Mutating a minibinder against PqqD

The target is coenzyme PQQ synthesis protein D (PqqD) from Cyanophyceae.

Target sequence: MTSSLKLQIPDHIVYQDIDGELVLLDLNQGVYYGLKDVGKRCWELIAENHDRAGIIEAVAQEYDVSPELLISDLDALFADFTSKGLVTIAE

Starting binder: SIIKEFDTRQEAVDEIFKKIKEKKKLGFKLKSKKNPDPDEKPDQIGLTLRFYYEDDDDDDERLVEEANISYDKKKGKIIMRTDLYYN

Computed backbone of the complex, before any changes:
Amino acid sequence: MTSSLKLQIPDHIVYQDIDGELVLLDLNQGVYYGLKDVGKRCWELIAENHDRAGIIEAVAQEYDVSPELLISDLDALFADFTSKGLVTIAE
Amino acid sequence: SIIKEFDTRQEAVDEIFKKIKEKKKLGFKLKSKKNPDPDEKPDQIGLTLRFYYEDDDDDDERLVEEANISYDKKKGKIIMRTDLYYN
């Protein structure tokens, strides 16, 4: 994963928190996703324009997870978001 | 079928989330069907939502409602067609 990674949410991805689950809809592909816990938090931070380093730091403070495992898991999550077309790489 | 029409994408999106919230409160599960023609114009919407009742049984889920949302070029409107399945 490259340093300074920043992700953006395309305008055809709409989302809303429904009873603790963040519901994502891809209006072009017609696909639904649900996010909870760490995944939901990561999405919120992406939507607030935080970069990778900021997201890792925030999640590390908020969740009781070893730093090495966290970085690996979050990078896999970011790759998954990207591969599904839910986010694009900014800049 | 129940038909609703919308003038704007935001109106349709608001109704979609309202429907999802209502069905989730009733305990229904949501699944989506991938758009078979995703290269349709970006200003169009193509979405099929399916809501299932999950029985205590382990057998299967039962489809109770399907909402198809699409753009009608002739009317210049977004159409939501809802089909109800009762058993």
């Amino acid at each position: 994963m490259t340093s300074s990674l920043k992700l953006q949410i395309p305008d055809h991805i709409v989302y809303q928190d429904i009873d603790g689950e963040l519901v994502l809809l891809d209006l072009n592909q017609g696909v639904y996703y649900g996010l909870k816990d760490v995944g939901k938090r990561c999405w919120e931070l992406i939507a607030e324009n935080h970069d990778r380093a900021g997201i890792i730091e925030a999640v590390a403070q908020e969740y009781d997870v070893s730093p090495e495992l966290l970085i690996s898991d979050l990078d896999a999550l970011f790759a998954d978001f990207t591969s599904k077309g839910l986010v694009t790489i900014a800049e | 079928s129940i038909i609703k029409e919308f003038d704007t994408r935001q109106e349709a999106v608001d109704e979609i989330f309202k429907k999802i919230k209502e069905k989730k409160k009733l305990g229904f599960k949501l699944k989506s069907k991938k758009n078979p023609d995703p290269d349709e114009k970006p200003d169009q919407i193509g979405l099929t939502l399916r809501f299932y009742y999950e029985d205590d049984d382990d057998d299967d889920e039962r489809l109770v409602e399907e909402a198809n949302i699409s753009y009608d070029k002739k009317k210049g409107k977004i159409i939501m067609r809802t089909d109800l399945y009762y058993n």

Every structure and binding effect here is a computer prediction, not a measurement.

Round 1. Q: The binder's Glu40, in a loop, and Tyr53, in strand 3, make no steady contact with the target. Is the Glu40Arg, Tyr53Leu variant affinity-enhancing, affinity-reducing or neutral? A: Affinity-enhancing, by prediction, and it becomes the working design. Arg40 lies against target Asn28 and hydrogen-bonds to its backbone, a bond that binder Asn35 gives up. Binder Gly46 gains a backbone hydrogen bond to target Gly30, while Leu53 makes no lasting contact. Arginine's long reach and donor groups plausibly suit an exposed backbone, but neither mutation is tested alone.

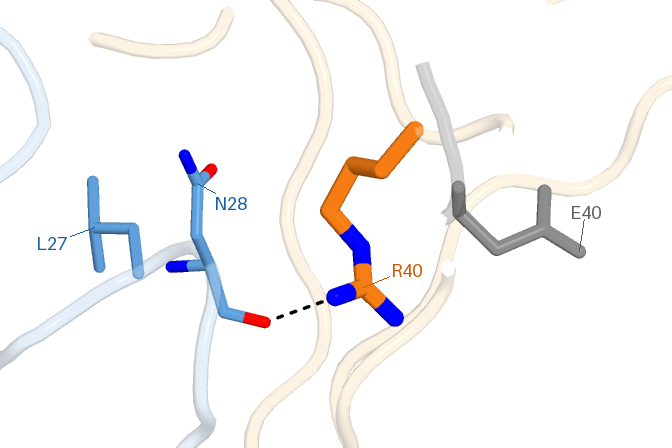
Glu40Arg near target Leu27 and Asn28, with the old side chain gray, the new one orange and target residues blue. In every panel, a dashed line is a polar contact in that particular model; the text counts only contacts that most of the models share.

Round 2. Q: Gly46, in a binder loop, forms backbone hydrogen bonds with target Leu27 and Gly30. Is Gly46Lys harmful or helpful? A: Very harmful, the prediction says. Lys46 keeps the bond to Leu27 but loses the one to Gly30. Glycine, which has no side chain and bends in ways other residues resist, probably lets the backbones fit closely here.

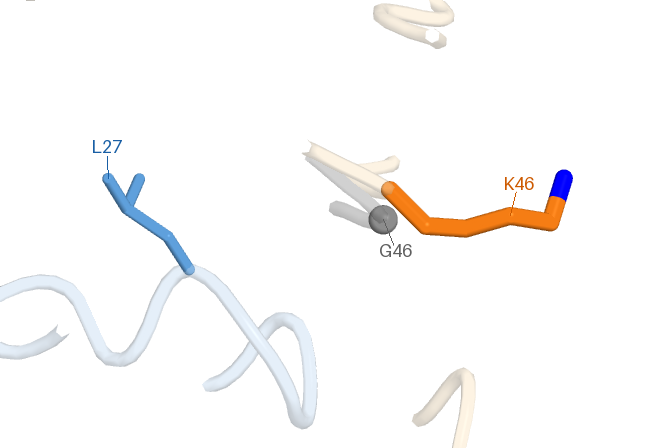
Gly46Lys beside target Leu27.

Round 3. Q: The binder's loop residue Asp37 only grazes target Asn28. Does Asp37Gln improve complementarity at the interface? A: No, predicted binding worsens. Gln37 touches Asn28 just as lightly, but the bond between binder Gly46 and target Gly30 disappears. The short, charged aspartate may help shape the binder's own loop.

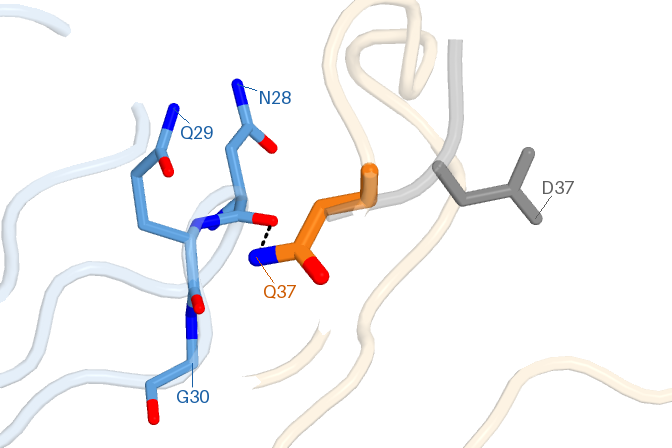
Asp37Gln with target Asn28, Gln29 and Gly30.

Round 4. Q: Lys34, in the binder loop after strand 2, rests against target Val31. How would you classify Lys34Pro: enhancing, reducing or neutral? A: It enhances predicted affinity and joins the working design. Pro34 rests against the same valine, so the contacts alone do not explain the gain. Its ring may stiffen the loop in a favorable shape while offering Val31 a nonpolar surface.

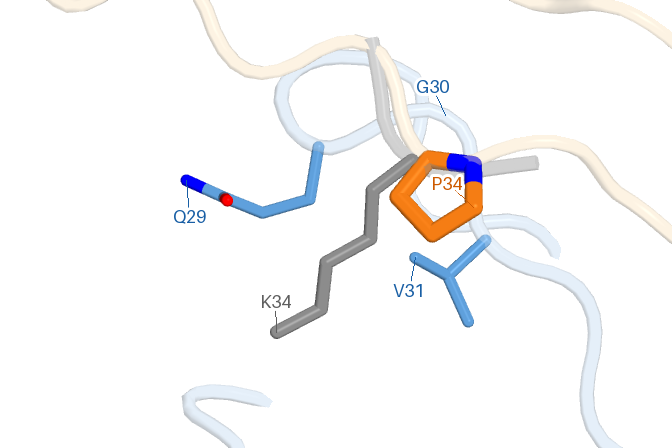
Lys34Pro with target Gln29, Gly30 and Val31.

Round 5. Q: In the binder's loops, Pro36 brushes target Asn28 and Gln29, and Ile45 sits against target Leu27. Do Pro36Ser and Ile45Trp together harm or help? A: They appear to harm modelled binding, and neither is kept. Trp45 still meets Leu27, but Ser36 has no steady contact. Binder Asn35 takes back the hydrogen bond to target Asn28 from Arg40, and binder Gly46 loses its bond to target Gly30. A looser loop or the bulky tryptophan could be responsible.

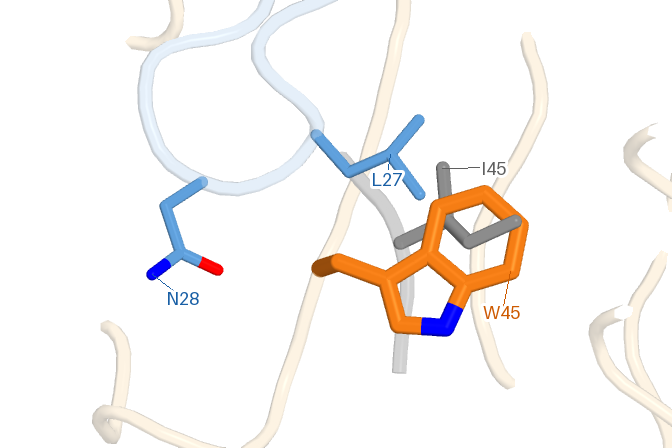
Ile45Trp with target Leu27 and Asn28.

Round 6. Q: Binder Ile45 therefore still lies against target Leu27. Does Ile45Asp, on its own, make a better fit? A: No, computed binding worsens sharply. Asp45 makes no steady contact, and neighboring Gly46 loses its backbone bond to Leu27. Binder Arg9 also lets go of Leu27 and loses a salt bridge to target Asp11. A carboxylate prefers water to a leucine, which likely unsettles this whole patch.

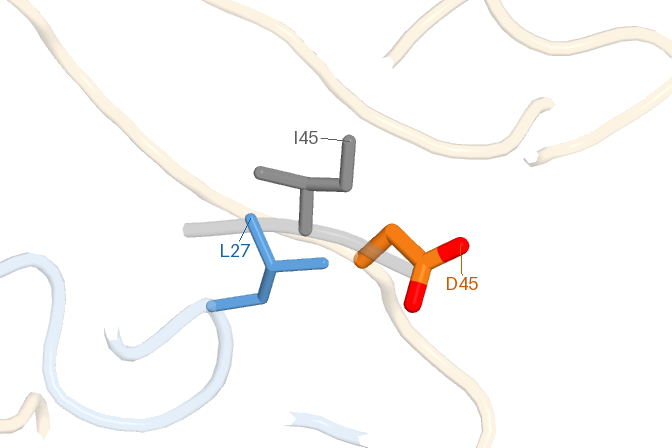
Ile45Asp beside target Leu27.

Round 7. Q: Lys21, in the binder's helix 1, leans on target Ile18. Would Lys21Ser raise affinity, lower it or leave it alone? A: Predicted affinity stays about the same, and the working design keeps its lysine. Ser21 still touches Ile18, suggesting that neither the long chain nor the positive charge is essential.

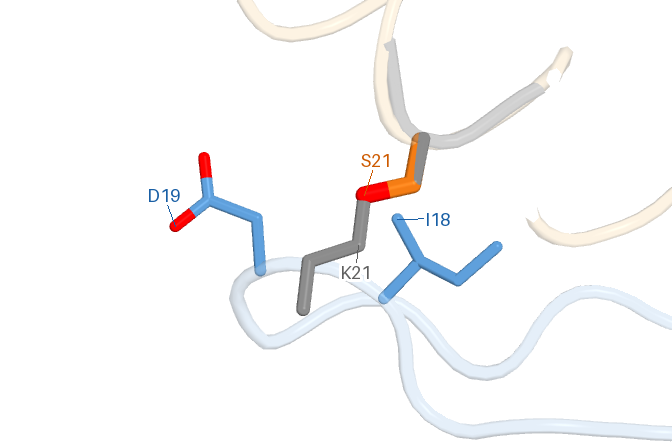
Lys21Ser with target Ile18 and Asp19.

Round 8. Q: Back in the binder loop, Pro36 makes only glancing contact with target Asn28 and Gln29. Is Pro36Asn harmful or helpful? A: Harmful, according to the prediction. Asn36 has no stable contact, binder Gly46 loses its bond to target Gly30, and binder Arg9 loses its salt bridge to target Asp11. Proline probably matters here for its rigidity. That could also account for round 5, leaving the effect of Trp45 unknown.

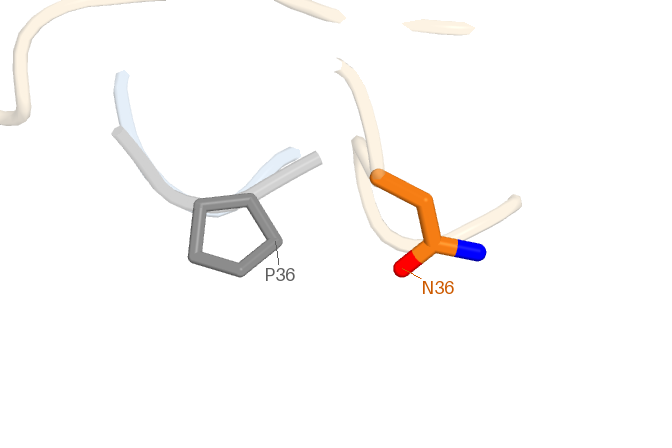
Pro36Asn, with the old binder laid onto the new pose and no target residue close enough to draw.

Round 9. Q: Lys33, in the binder's strand 2, just skims target Gly30. Does Lys33Phe improve complementarity? A: No, binding is predicted to weaken. Phe33 skims Gly30 in the same way, so the contacts offer no explanation. Possibly a greasy ring with little to bury against is a poor replacement for a water-loving lysine.

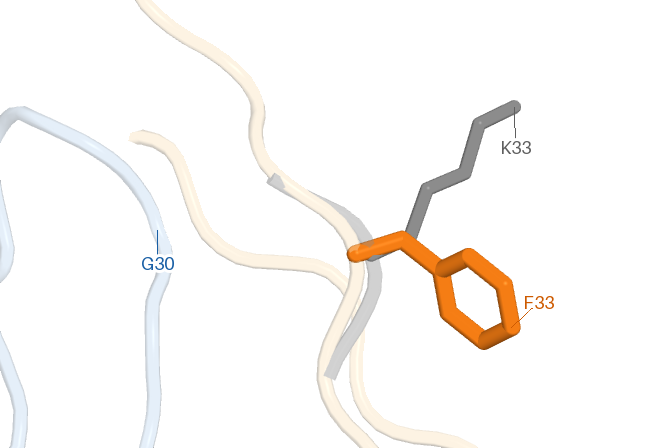
Lys33Phe near target Gly30.

Round 10. Q: From helix 1, binder Phe17 nestles among target Val14, Tyr15, Gln16, Val23 and Leu25. Is Phe17Tyr enhancing, reducing or neutral? A: Roughly neutral for predicted affinity, so Phe17 stays. Tyr17 keeps those neighbors, reaches target Ile18, and hydrogen-bonds to the backbone of Val14, Tyr15 and Val23. Meanwhile, binder Lys24 gains contact with Ile18 and binder Ile20 loses it. The new bonds may only repay the cost of stripping water from the hydroxyl.

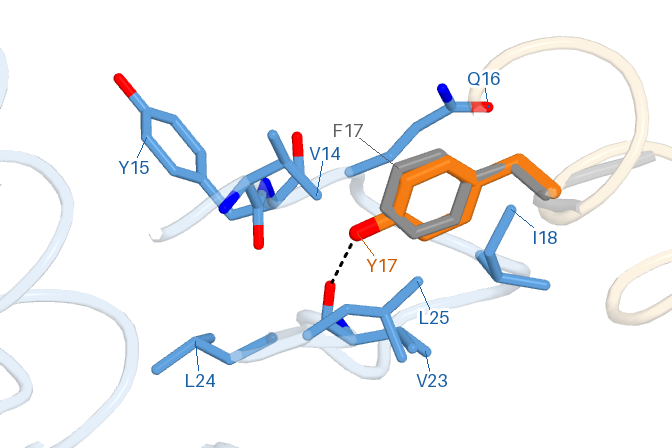
Phe17Tyr among target Val14, Tyr15, Gln16, Ile18, Val23 and Leu25.

Round 11. Q: Binder Ile20, in helix 1, presses against target Ile18, Val23 and Leu25, while binder Asp37 grazes target Asn28 from its loop. Are Ile20Glu and Asp37Val together harmful or helpful? A: The pair is predicted to be severely harmful and is dropped. The complex cannot be modelled with confidence, so there are no new contacts to read. Burying a charge among hydrophobic side chains is a likely cause, but replacing Asp37 also hurt in round 3, and the blame cannot be divided.

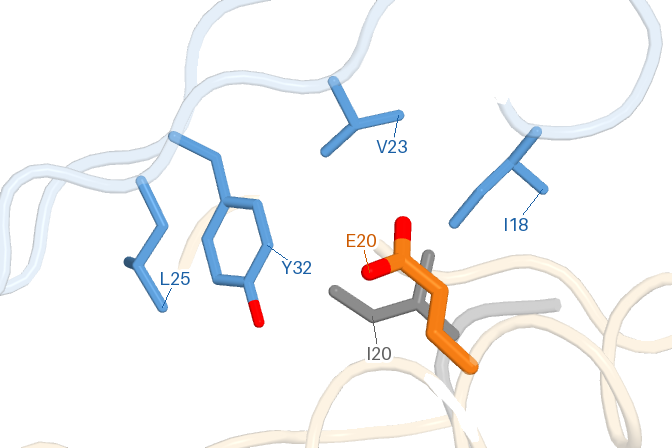
Ile20Glu with target Ile18, Val23, Leu25 and Tyr32.

Round 12. Q: Binder Phe17 spans target Val14, Tyr15, Gln16, Val23 and Leu25. Does Phe17Ile suit that surface better? A: No, modelled binding declines. Ile17 retains only Gln16, and binder Arg9 loses its hydrogen bond to the backbone of target Asp11. Binder Val13 and Lys24 pick up target Leu27 and Ile18, respectively, without making up the loss. Being hydrophobic seems insufficient here without the reach of an aromatic ring.

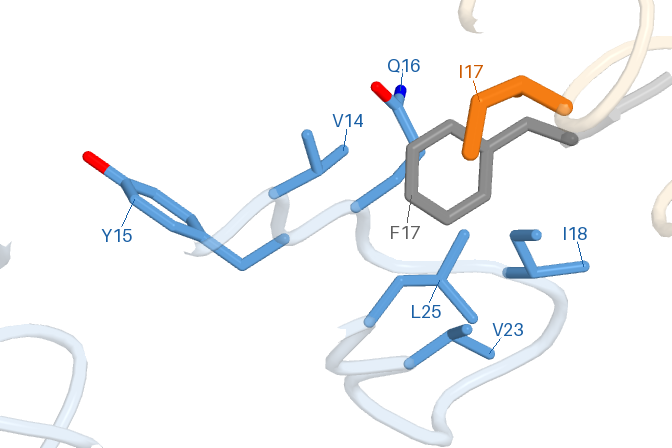
Phe17Ile among target Val14, Tyr15, Gln16, Ile18, Val23 and Leu25.

Round 13. Q: Binder Lys21 still touches target Ile18 from helix 1. Is Lys21Pro affinity-enhancing, affinity-reducing or neutral? A: Strongly affinity-reducing, by prediction. Pro21 maintains the Ile18 contact and binder Val13 gains target Leu27, but binder Arg9 loses its bonds to target Asp11 and binder Ile20 slips off target Leu25. Since serine is tolerated here, the likely trouble is that proline, lacking a backbone NH, distorts the helix.

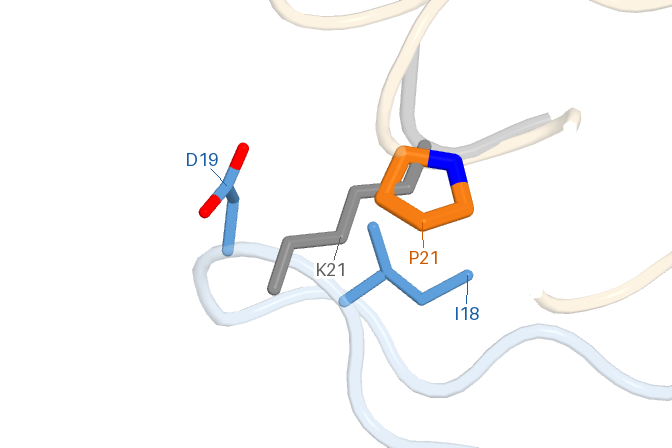
Lys21Pro with target Ile18 and Asp19.

Round 14. Q: Leu30, in the binder's strand 2, lies against target Tyr32. Does Leu30Ile harm or help? A: It apparently helps predicted binding, and it enters the working design. Ile30 stays against Tyr32, binder Ile20 and Leu49 now reach that ring too, and binder Lys24 meets target Ile18. Isoleucine's beta-branched shape favors strands and may let the hydrophobic cluster close more snugly around the tyrosine.

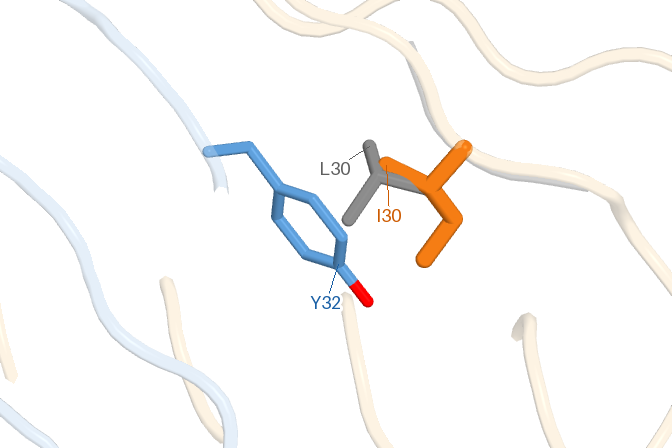
Leu30Ile against target Tyr32.

Round 15. Q: Binder Phe17 continues to cover target Val14, Tyr15, Gln16, Val23 and Leu25. Does Phe17Trp improve complementarity? A: No, predicted binding is essentially unchanged, and the mutation is not kept. Trp17 adds target Ile18 to those neighbors, and binder Lys21 hydrogen-bonds to Gln16. However, binder Arg9 loses its bonds to target Asp11, and binder Val13 shifts from target Val14 to Leu27. The larger ring seems to fit by nudging the helix, trading some contacts for others.

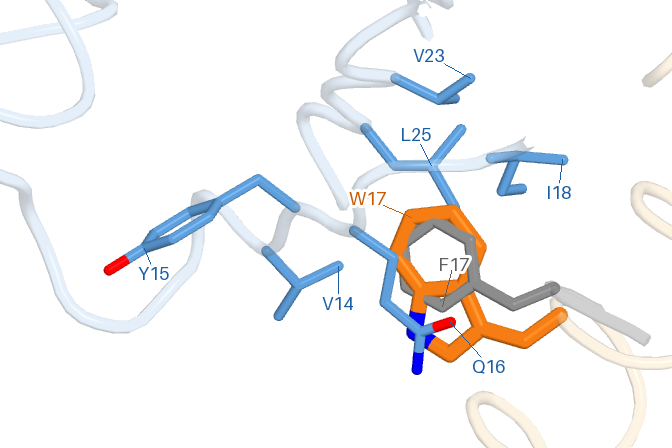
Phe17Trp among target Val14, Tyr15, Gln16, Ile18, Val23 and Leu25.

Round 16. Q: Arg9, in the binder's helix 1, forms a salt bridge with target Asp11, hydrogen-bonds to its backbone and lies along target Leu27. Which class does Arg9Met fall into: enhancing, reducing or neutral? A: It reduces computed affinity, so Arg9 stays. Met9 preserves only the Leu27 contact. Methionine can mimic arginine's nonpolar stem but not its charged, hydrogen-bonding tip, which probably explains the loss.

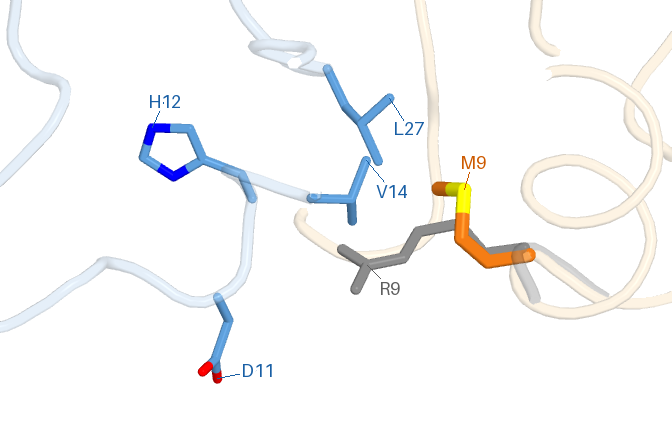
Arg9Met with target Asp11, His12, Val14 and Leu27.

The best design overall is the one from round 14, carrying Leu30Ile, Lys34Pro, Glu40Arg and Tyr53Leu. It is predicted to bind far better than the starting binder, and its interface is modelled with confidence.

Final binder: SIIKEFDTRQEAVDEIFKKIKEKKKLGFKIKSKPNPDPDRKPDQIGLTLRFYLEDDDDDDERLVEEANISYDKKKGKIIMRTDLYYN

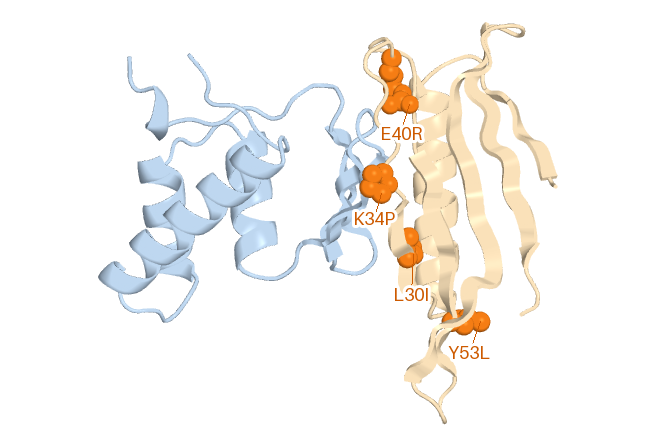
The whole final complex, with the target pale blue, the binder pale orange and the side chains that differ from the start as orange spheres.

What does PqqD want from a binder? The predictions favor an intact helix laid across the target's hydrophobic strand residues Val14, Ile18, Val23 and Leu25. Binder position 17 needs an aromatic ring, with phenylalanine, tyrosine and tryptophan about equal. Position 20 probably needs to stay hydrophobic, and position 9 favors arginine, which pairs with target Asp11. Around target Tyr32, isoleucine is preferred to leucine at binder position 30, supported by Ile20 and Leu49.

Along the target's loop and strand from Leu27 to Val31, the predictions favor backbone hydrogen bonds and well-shaped binder loops. That means glycine at binder position 46, a nonpolar residue such as isoleucine at 45, prolines at 34 and 36, and aspartate at 37. Arginine at 40 bonds to target Asn28, though its benefit is seen only together with Leu53.

The predictions argue against proline within the helix, a negative charge facing the hydrophobic patches, a long side chain in place of binder Gly46, and phenylalanine at the peripheral position 33. Extra contacts alone do not guarantee a predicted gain, and a binder residue that hardly meets the target can still matter.